# Changes to a minibinder against UlaE

The target is L-ribulose-5-phosphate 3-epimerase UlaE.

Target sequence: MTESTSSAAPDSGRPGTGFDLGYGTNGFANHRLFDALAVIADLGYTGVALTLDHAHLDPFAADVREQTDRVAARLAELGLRVVVETGARYLLDPTRKHHPTLVCDDQAPRIDFLTRALRVAADLGADCVSCWSGVDEDDSGAEVTWRRLRAGLEPVLAEADRLGVPLGLEPEPGHVIERLDQALALRADLGEPDSLRLTLDVGHCVAVEPVDAAECVRRAGDLLVNVQLDDMMPGVHEHLEFGEGRLDLAATLAALHEVGYRGLAAVELPRHSHAAPAVARRSLAALRAALPDGRRGGSAPPAGVSSARPAGVSSARPAAVPPLSTGPSVVASARSSATAPADSASHQTTHRRSSGGSR

Starting binder sequence: PPEAFADDDTPAQRMRRRFFAHLDDDDGDDYSDPDDPAVPKDPEGRRLLHDVLREILERAEADGGMSPRIRASIEAGMAALAS

Computed backbone of the complex, before any changes:
């Protein structure tokens, strides 16, 4: 008997979780975007992780600015905050999944895509653009892929600074940056730029991290700009519904509250599009049951209809995204040119750049 | 590169990471198809991939299993690489 849930005074005056629950549009691949957004909002989510792709919002479309304006208006109408995701599978190469990347020899198409994504994100009022490093496809090794990753991020971070849109780097199973400690090491090596923040997928933490997802959240701390929610088995990169893997969901959500996370935590189940509305409904129920105070976070909705936030709820304020650098972004761009590629030519073991003594 | 990054830089770990990146898509790579871009052409690379797949399967069994679909894909790949 659950009589303690009967409209008691405990709902009154208690704070919510501080972060919004959302759903990834890559889990609604069989829906038109505006229909997916409507279903997500109707279920009770307050944000979306919008994957830029050929069908929902194509960053390469000739009318992308006009499409982005319509998406922004729809998000505002539905009261949805947004993050931009860049994990579309064949967007840059119709025959090679997720190719090319920032760690490939020809990284230019990925840089172009990420800068387009940043402009779309700025026009959407998104919290961030989420991205990952990429896989070492050429077997080039740590030194080469690290150099490429640093060099490729430089122009992307300059655009992020210019637009005031942070980049959320995601540790991704199998990528060059696979673990949180590697993402933090990269950020440190780049001089801790304010525009370089973190995305955490809590299922990835289960799959590859030596500590649980709650501890990963604590270690990421105030660097978090985006959170993805799913379950996973250790050592297996498969996105599962909550309860099908080993994620301690309740402890993970409690850790998000503990570190003061104010952003979006969005469910990512890209292989569940065949049953998207039912899966999204179940996911929300599981999230609400696992919240540190499962009833108190949703205390907005008494009997009244219009007192609900018909537009622009207060939680839609992106105050959850930390401010960019302490000063103008000019300082950040000035520091990104410390290591010209020509200088490294004299250090490599045998490459033609070994005589990169300047001219 | 940083020490956290360099400790993982072996051919086997790079192969494991490439395979790991593809596990999220059960219809993606076909390790039994020699023309699949993820499958090495050379005998050393094929042996390395086989050993990586075997290790993943053994670890998953020790940790409580994996989905039957992913297991079947790994087992088919190992059989094809062993021939």
């Amino acid at each position: 008997m659950t009589e303690s849930t009967s409209s008691a005074a405990p709902d009154s005056g208690r704070p919510g979780t501080g972060f919004d629950l959302g759903y990834g549009t890559n889990g609604f691949a069989n829906h038109r975007l505006f229909d997916a957004l409507a279903v997500i909002a109707d279920l009770g989510y307050t944000g979306v992780a919008l994957t830029l792709d050929h069908a929902h919002l194509d960053p390469f479309a000739a009318d992308v600015r006009e499409q982005t304006d319509r998406v922004a208006a729809r998000l505002a109408e539905l009261g949805l905050r947004v993050v931009v995701e860049t994990g579309a599978r064949y967007l840059l190469d119709p025959t090679r999944k997720h190719h090319p990347t920032l760690v490939c020899d020809d990284q230019a198409p990925r840089i172009d895509f990420l800068t387009r994504a940043l402009r779309v994100a700025a026009d959407l009022g998104a919290d961030c653009v989420s991205c990952w490093s990429g896989v070492d496809e050429d077997d080039s090794g740590a030194e080469v892929t690290w150099r490429r990753l640093r060099a490729g991020l430089e122009p992307v971070l300059a655009e992020a600074d210019r637009l005031g849109v942070p980049l959320g780097l995601e540790p991704e199973p199998g990528h060059v940056i696979e673990r949180l400690d590697q993402a933090l090491a990269l950020r440190a090596d780049l001089g801790e730029p304010d525009s370089l923040r973190l995305t955490l997928d809590v299922g990835h933490c289960v799959a590859v991290e030596p500590v649980d997802a709650a501890e990963c959240v604590r270690r990421a701390g105030d660097l978090l700009v985006n959170v993805q929610l799913d379950d996973m088995m250790p050592g297996v990169h498969e996105h599962l519904e909550f309860g099908e893997g080993r994620l301690d969901l309740a402890a993970t959500l409690a850790a998000l509250h503990e570190v003061g996370y104010r952003g979006l935590a969005a469910v990512e189940l890209p292989r569940h599009s065949h049953a998207a509305p039912a899966v999204a409904r179940r996911s929300l129920a599981a999230l609400r049951a696992a919240l540190p105070d499962g009833r108190r976070g949703g205390s907005a909705p008494p009997a009244g209809v219009s007192s609900a936030r018909p537009a622009g709820v207060s939680s839609a304020r992106p105050a959850a995204v930390p401010p960019l650098s302490t000063g103008p972004s000019v300082v950040a761009s000035a520091r990104s040119s410390a290591t010209a590629p020509a200088d490294s030519a004299s250090h490599q073991t045998t490459h033609r750049r070994s005589s990169g003594g300047s001219r | 590169p940083p020490e956290a990054f360099a400790d993982d830089d072996t051919p086997a770990q790079r192969m494991r990471r490439r395979f790991f990146a593809h596990l999220d898509d059960d219809d993606g790579d076909d390790y039994s198809d020699p023309d699949d871009p993820a499958v090495p052409k050379d005998p050393e690379g094929r042996r390395l991939l086989h050993d990586v797949l075997r290790e993943i399967l053994e670890r998953a069994e020790a940790d409580g299993g994996m989905s039957p679909r992913i297991r079947a894909s790994i087992e088919a790949g190992m059989a094809a690489l062993a021939s």

All structures and binding outcomes here are computed predictions, not experimental measurements.

## D26M

Q: What is the expected binding outcome of D26M in the starting binder?

A: Probably unchanged binding. Binder loop residue D26 forms a salt bridge with target R271. Neutral methionine only grazes that arginine in a shifted pose, which suggests the bridge is dispensable.

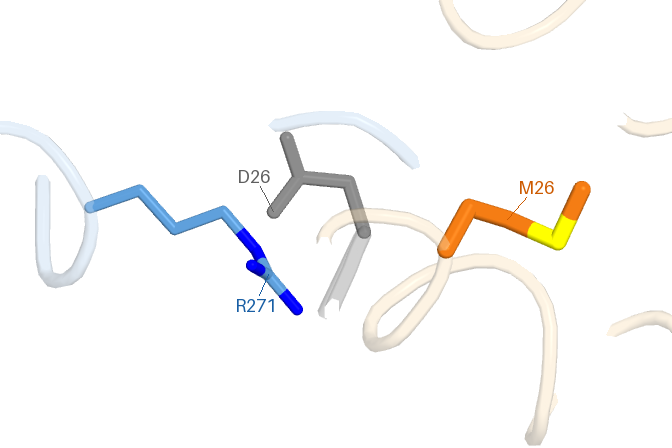
D26M beside target R271, with the old side chain gray, the new one orange and the target blue. Dashes in these pictures mark polar contacts in a single prediction; the discussion ignores those that don't recur across predictions.

## A4L

Q: Does A4L enhance binding to the target?

A: No, predicted binding is essentially unaltered. This loop position hydrogen-bonds to target R179 through its backbone, which leucine does too. The pose shifts and binder P1 and P2 lose some contacts, with no evident net cost.

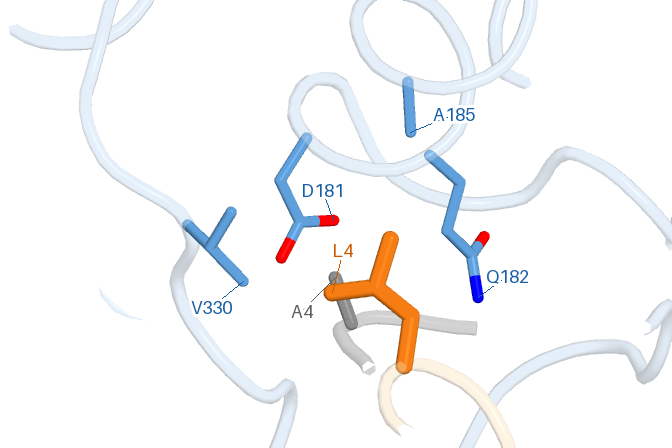
A4L with target D181, Q182, A185 and V330.

## D26L

Q: Does the D26L mutant retain, exceed or fall short of the starting design's binding?

A: It is predicted to retain it. The pose moves, and leucine gives up the salt bridge to target R271 without finding a lasting partner. Again, the charge here appears optional.

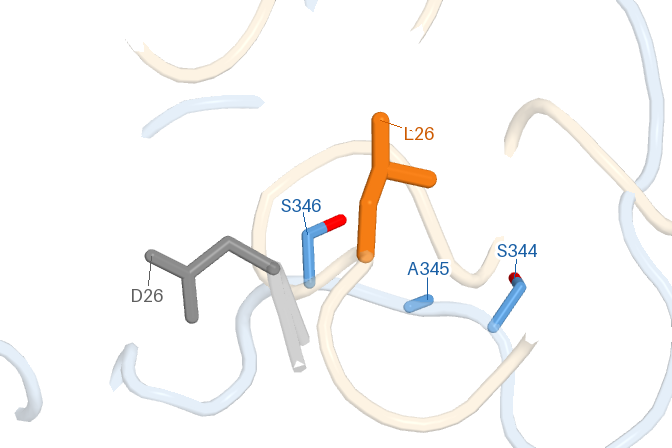
D26L with target S344, A345 and S346, the old binder overlaid on the new pose.

## R17Y

Q: Is complex formation favoured or disfavoured by R17Y?

A: Strongly disfavoured, in the prediction. R17, in the binder's first helix, rests against target G174 and E178. A bulky ring may fit poorly where a flexible chain lay, but the mutant has no reliable pose to confirm this.

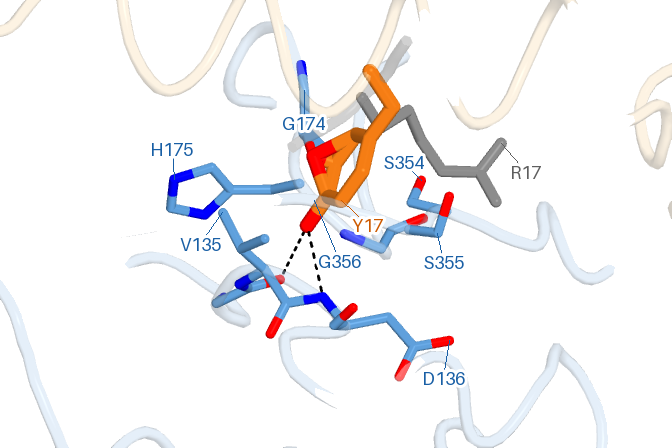
R17Y with nearby target residues, including V135, D136, G174, H175 and V176.

## R69Y

Q: What is R69Y expected to do to binding?

A: Probably diminish it. R69, in the binder's third helix, forms a salt bridge with target E238, despite lying near the like-charged target R271. Losing that bridge is a plausible cause, though the mutant's placement is too uncertain to show its contacts.

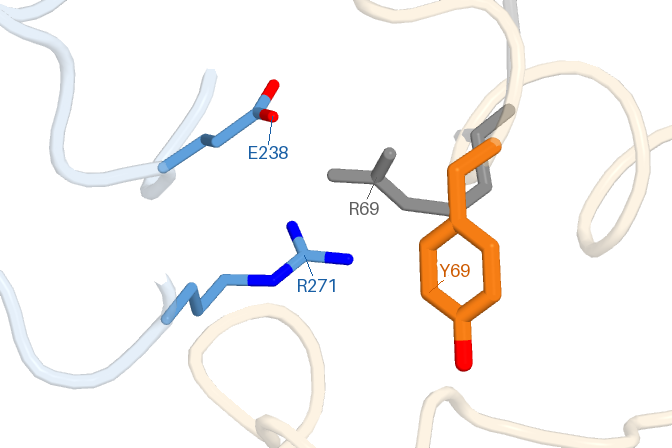
R69Y with target E238 and R271.

## R16K

Q: Does the R16K mutant bind the target better?

A: No, modelled binding stays about level. R16, in the binder's first helix, makes a salt bridge with target E178. The shorter lysine holds no persistent contact, but its positive charge may still suit this acidic neighbour.

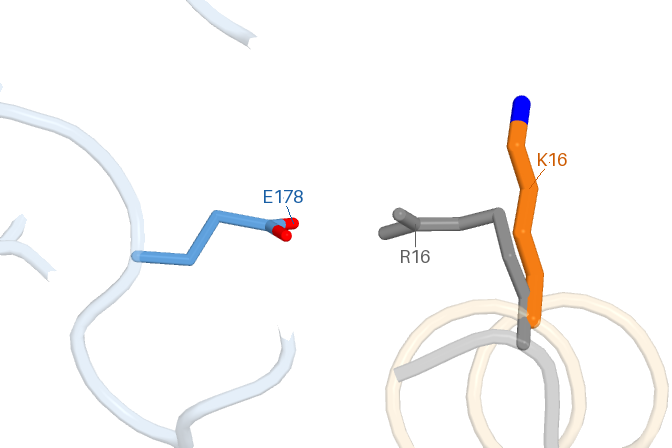
R16K with target E178.

## P1H

Q: Does P1H match, exceed or fall short of the best design so far?

A: It matches it in predicted binding, so the starting design stays. The binder's first residue lies against target A142, E143 and W146. Histidine, in a shifted pose, only brushes target W146, A185 and D189, so close packing at this tip seems unnecessary.

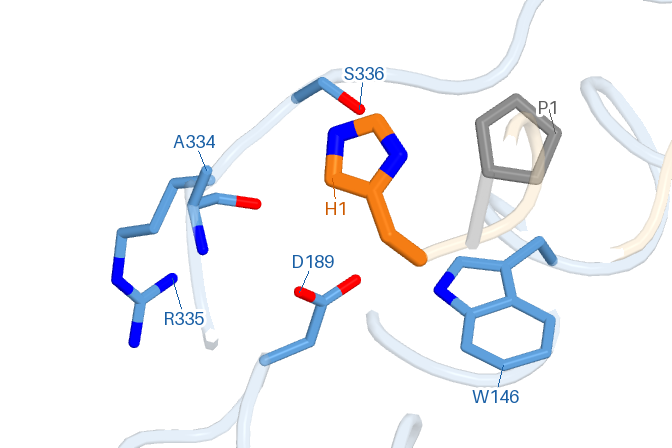
P1H with target residues including W146 and D189, the old binder overlaid on the new pose.

## D63N

Q: Does D63N favour or disfavour complex formation?

A: It is predicted to favour it, and D63N is carried forward. This residue in the binder's second helix keeps its backbone hydrogen bond to target R246 and now also meets target P234. A neutral amide may settle beside the nonpolar proline more easily than a carboxylate does.

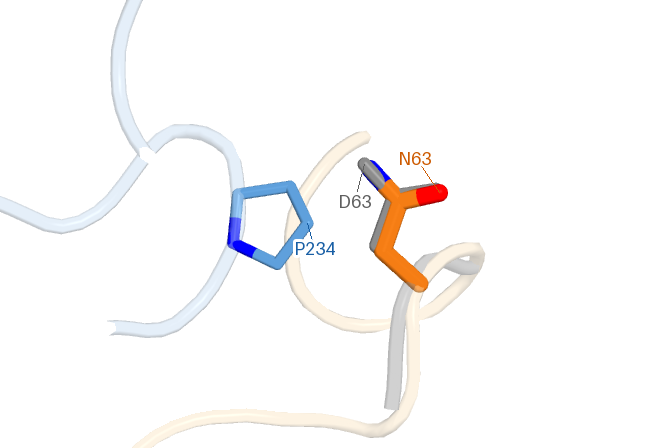
D63N with target P234, the old binder overlaid on the new pose.

## F19V

Q: What binding outcome is expected when F19V is added?

A: Probably much improved binding, and F19V joins D63N in the best design so far. Neither side chain at this first-helix position keeps contact with the target. The pose shifts and binder D26 gains a salt bridge to target R89. The smaller residue may let the binder seat differently, but the contacts do not explain so large a gain.

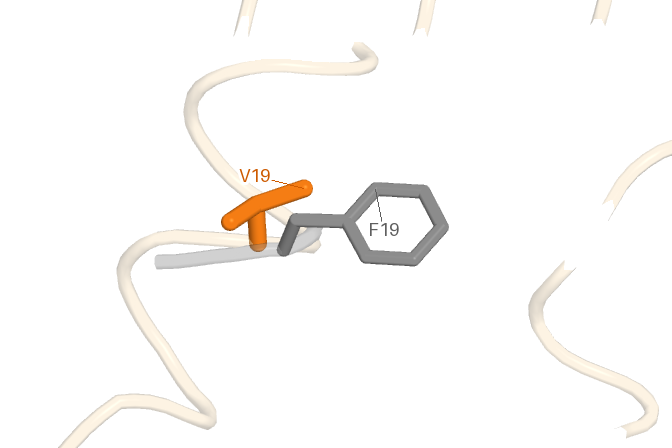
F19V, with no target residue close enough to draw.

## F5D

Q: Does F5D enhance binding?

A: No, it reduces predicted binding. In the best design so far, binder loop residue F5 nestles against target W146, D181, Q182 and A185. Aspartate loses these contacts, and in the shifted pose binder D8 loses its hydrogen bond to target Q182. A small acid is probably a poor partner for a patch containing tryptophan and another acid.

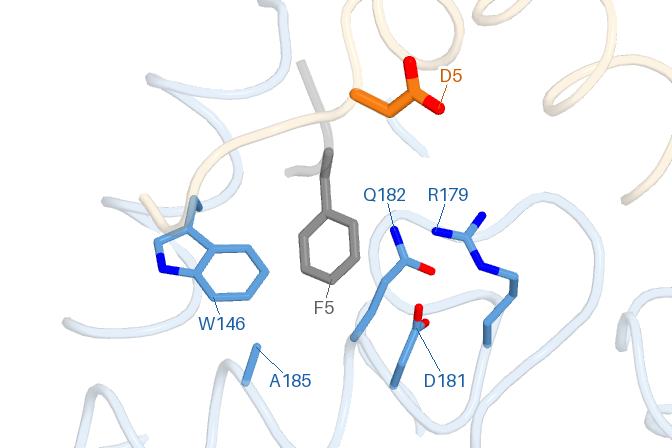
F5D with target W146, R179, D181, Q182 and A185.

## R17H

Q: Does R17H retain, exceed or fall short of the binding of the best design so far?

A: It is predicted to fall short. Histidine stays against target G174 but loses target E178. As the pose moves, the salt bridge from binder R16 to target E178 also breaks. As with tyrosine, a rigid ring may be awkward here.

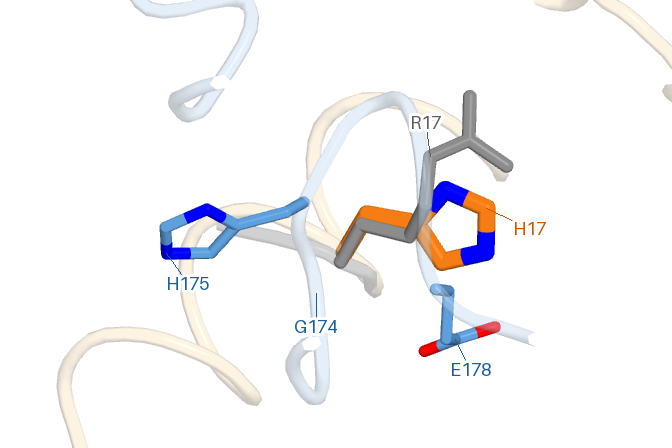
R17H with target G174, H175 and E178.

## R17N

Q: Is complex formation favoured or disfavoured by R17N?

A: Neither; computed binding is about the same, and arginine stays. Like histidine, asparagine touches target G174 and loses target E178, but binder R16 keeps its salt bridge. Position 17 therefore seems to need no positive charge, and shape may matter more. Binder D8 loses its bonds to target R179 and Q182 without evident cost.

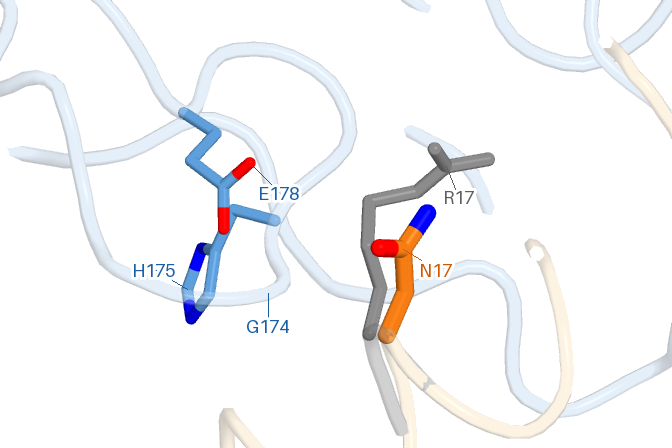
R17N with target G174, H175 and E178.

## R16M

Q: What is the expected binding outcome of R16M?

A: Probably greatly diminished binding. Methionine loses the salt bridge to target E178 and forms no stable replacement. The pose shifts, moving binder F5 from target D181 and A185 toward V176 and I177. Lysine also lacks the bridge yet is tolerated in the starting design, so positive charge itself may be what counts.

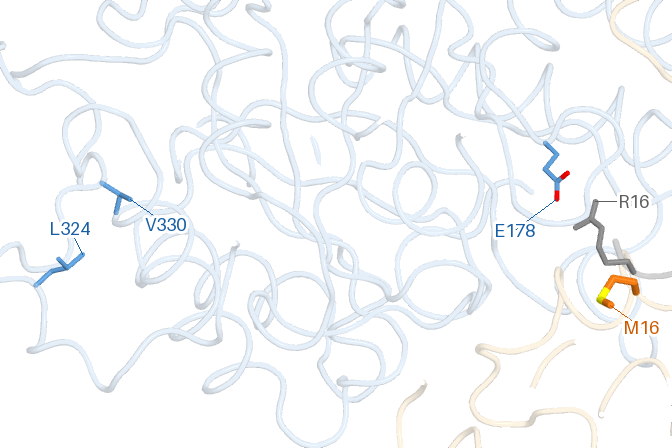
R16M with target E178, L324 and V330.

## D29P

Q: Does D29P strengthen binding to the target?

A: Yes, it enhances predicted binding, and D29P is kept alongside D63N and F19V. Neither residue at this loop position steadily engages the target. In the new pose, binder D24 lies against target R271 and hydrogen-bonds to it through the backbone, while binder D26 switches its salt bridge from target R89 to R271. Proline may help indirectly, by stiffening the acidic loop or thinning its crowded charge.

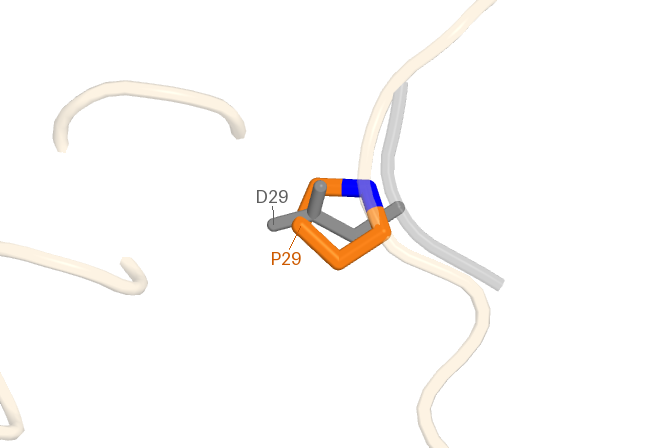
D29P, with no target residue near enough to show.

## D9W

Q: Does the D9W mutant match, exceed or fall short of the best design so far?

A: Its modelled binding falls short. Binder loop residue D9 hydrogen-bonds to the backbone of target A142. Tryptophan spreads over target D136, G141, A142 and V176 but loses that bond, and binder F5 slips off target D181 and A185. These losses may outweigh both the added surface and a new salt bridge from binder R17 to target E178.

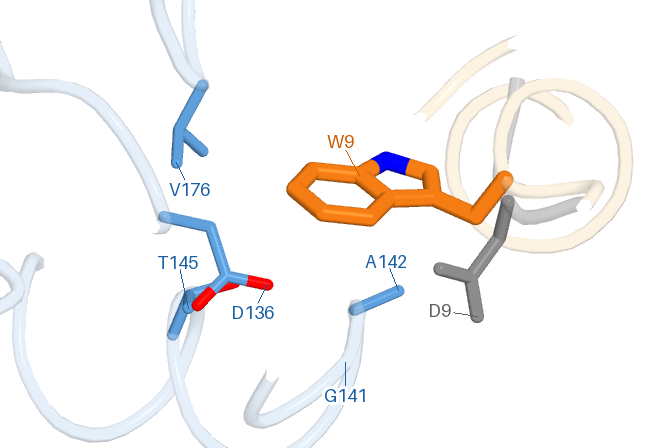
D9W with target D136, G141, A142, T145 and V176.

## G65W

Q: Does G65W favour or disfavour complex formation?

A: It is predicted to disfavour it. G65, in the loop between the binder's second and third helices, lightly contacts target M233 and V236. Tryptophan presses against target M233 and L240, and binder N63 gains hydrogen bonds, but binder M66 loses its hold on target V236. The loop may need glycine's small size or flexibility to position M66.

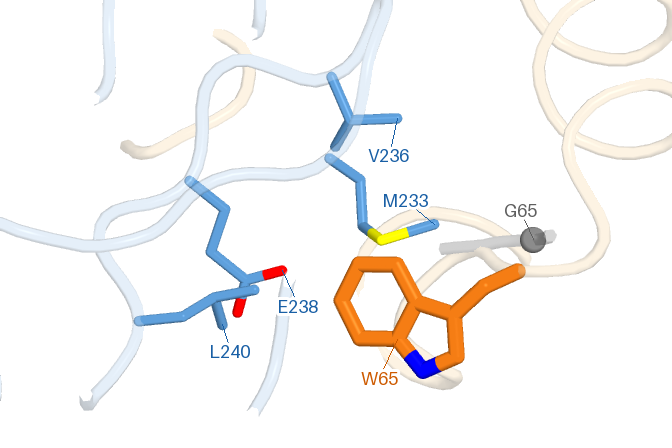
G65W with target M233, V236, E238 and L240.

## The final design: F19V, D29P and D63N

The best design overall carries these three changes and is predicted to bind far better than the start.

Final sequence: PPEAFADDDTPAQRMRRRVFAHLDDDDGPDYSDPDDPAVPKDPEGRRLLHDVLREILERAEANGGMSPRIRASIEAGMAALAS

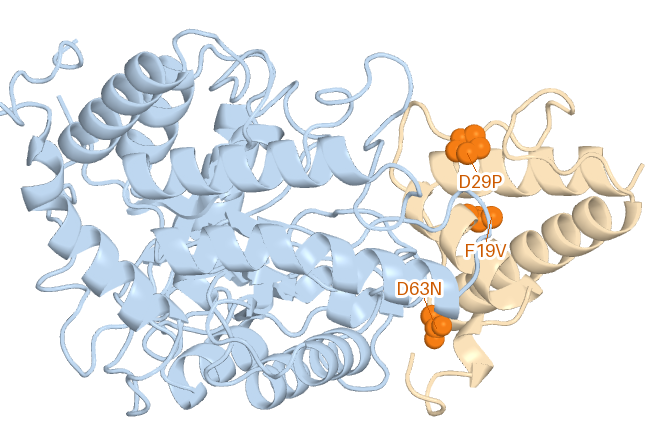
The final complex, with the target pale blue, the binder pale orange and the side chains changed by F19V, D29P and D63N as orange spheres.

## What UlaE wants from a binder

The predictions favour an aromatic residue over an acid at binder position 5, against target W146, and a small hydrogen-bond acceptor at 9, facing the backbone of target A142. They favour positive charge at 16, near target E178, and arginine over tyrosine at 69, near target E238. Position 17, beside target G174, accepts arginine or asparagine. Binder F20 and D24 also hold target H237 in the model, though no mutant tests them.

Neutral asparagine is preferred at binder position 63, beside target P234. Valine at 19 and proline at 29 are favoured without lasting target contacts, so residues off the interface deserve attention too. Positions 1, 4 and 26 tolerate the changes tried in the starting design.

The predictions argue against aromatic rings at 17, removing the charge at 16, and tryptophan at 9 or 65, where touching more of the target comes with weaker expected binding.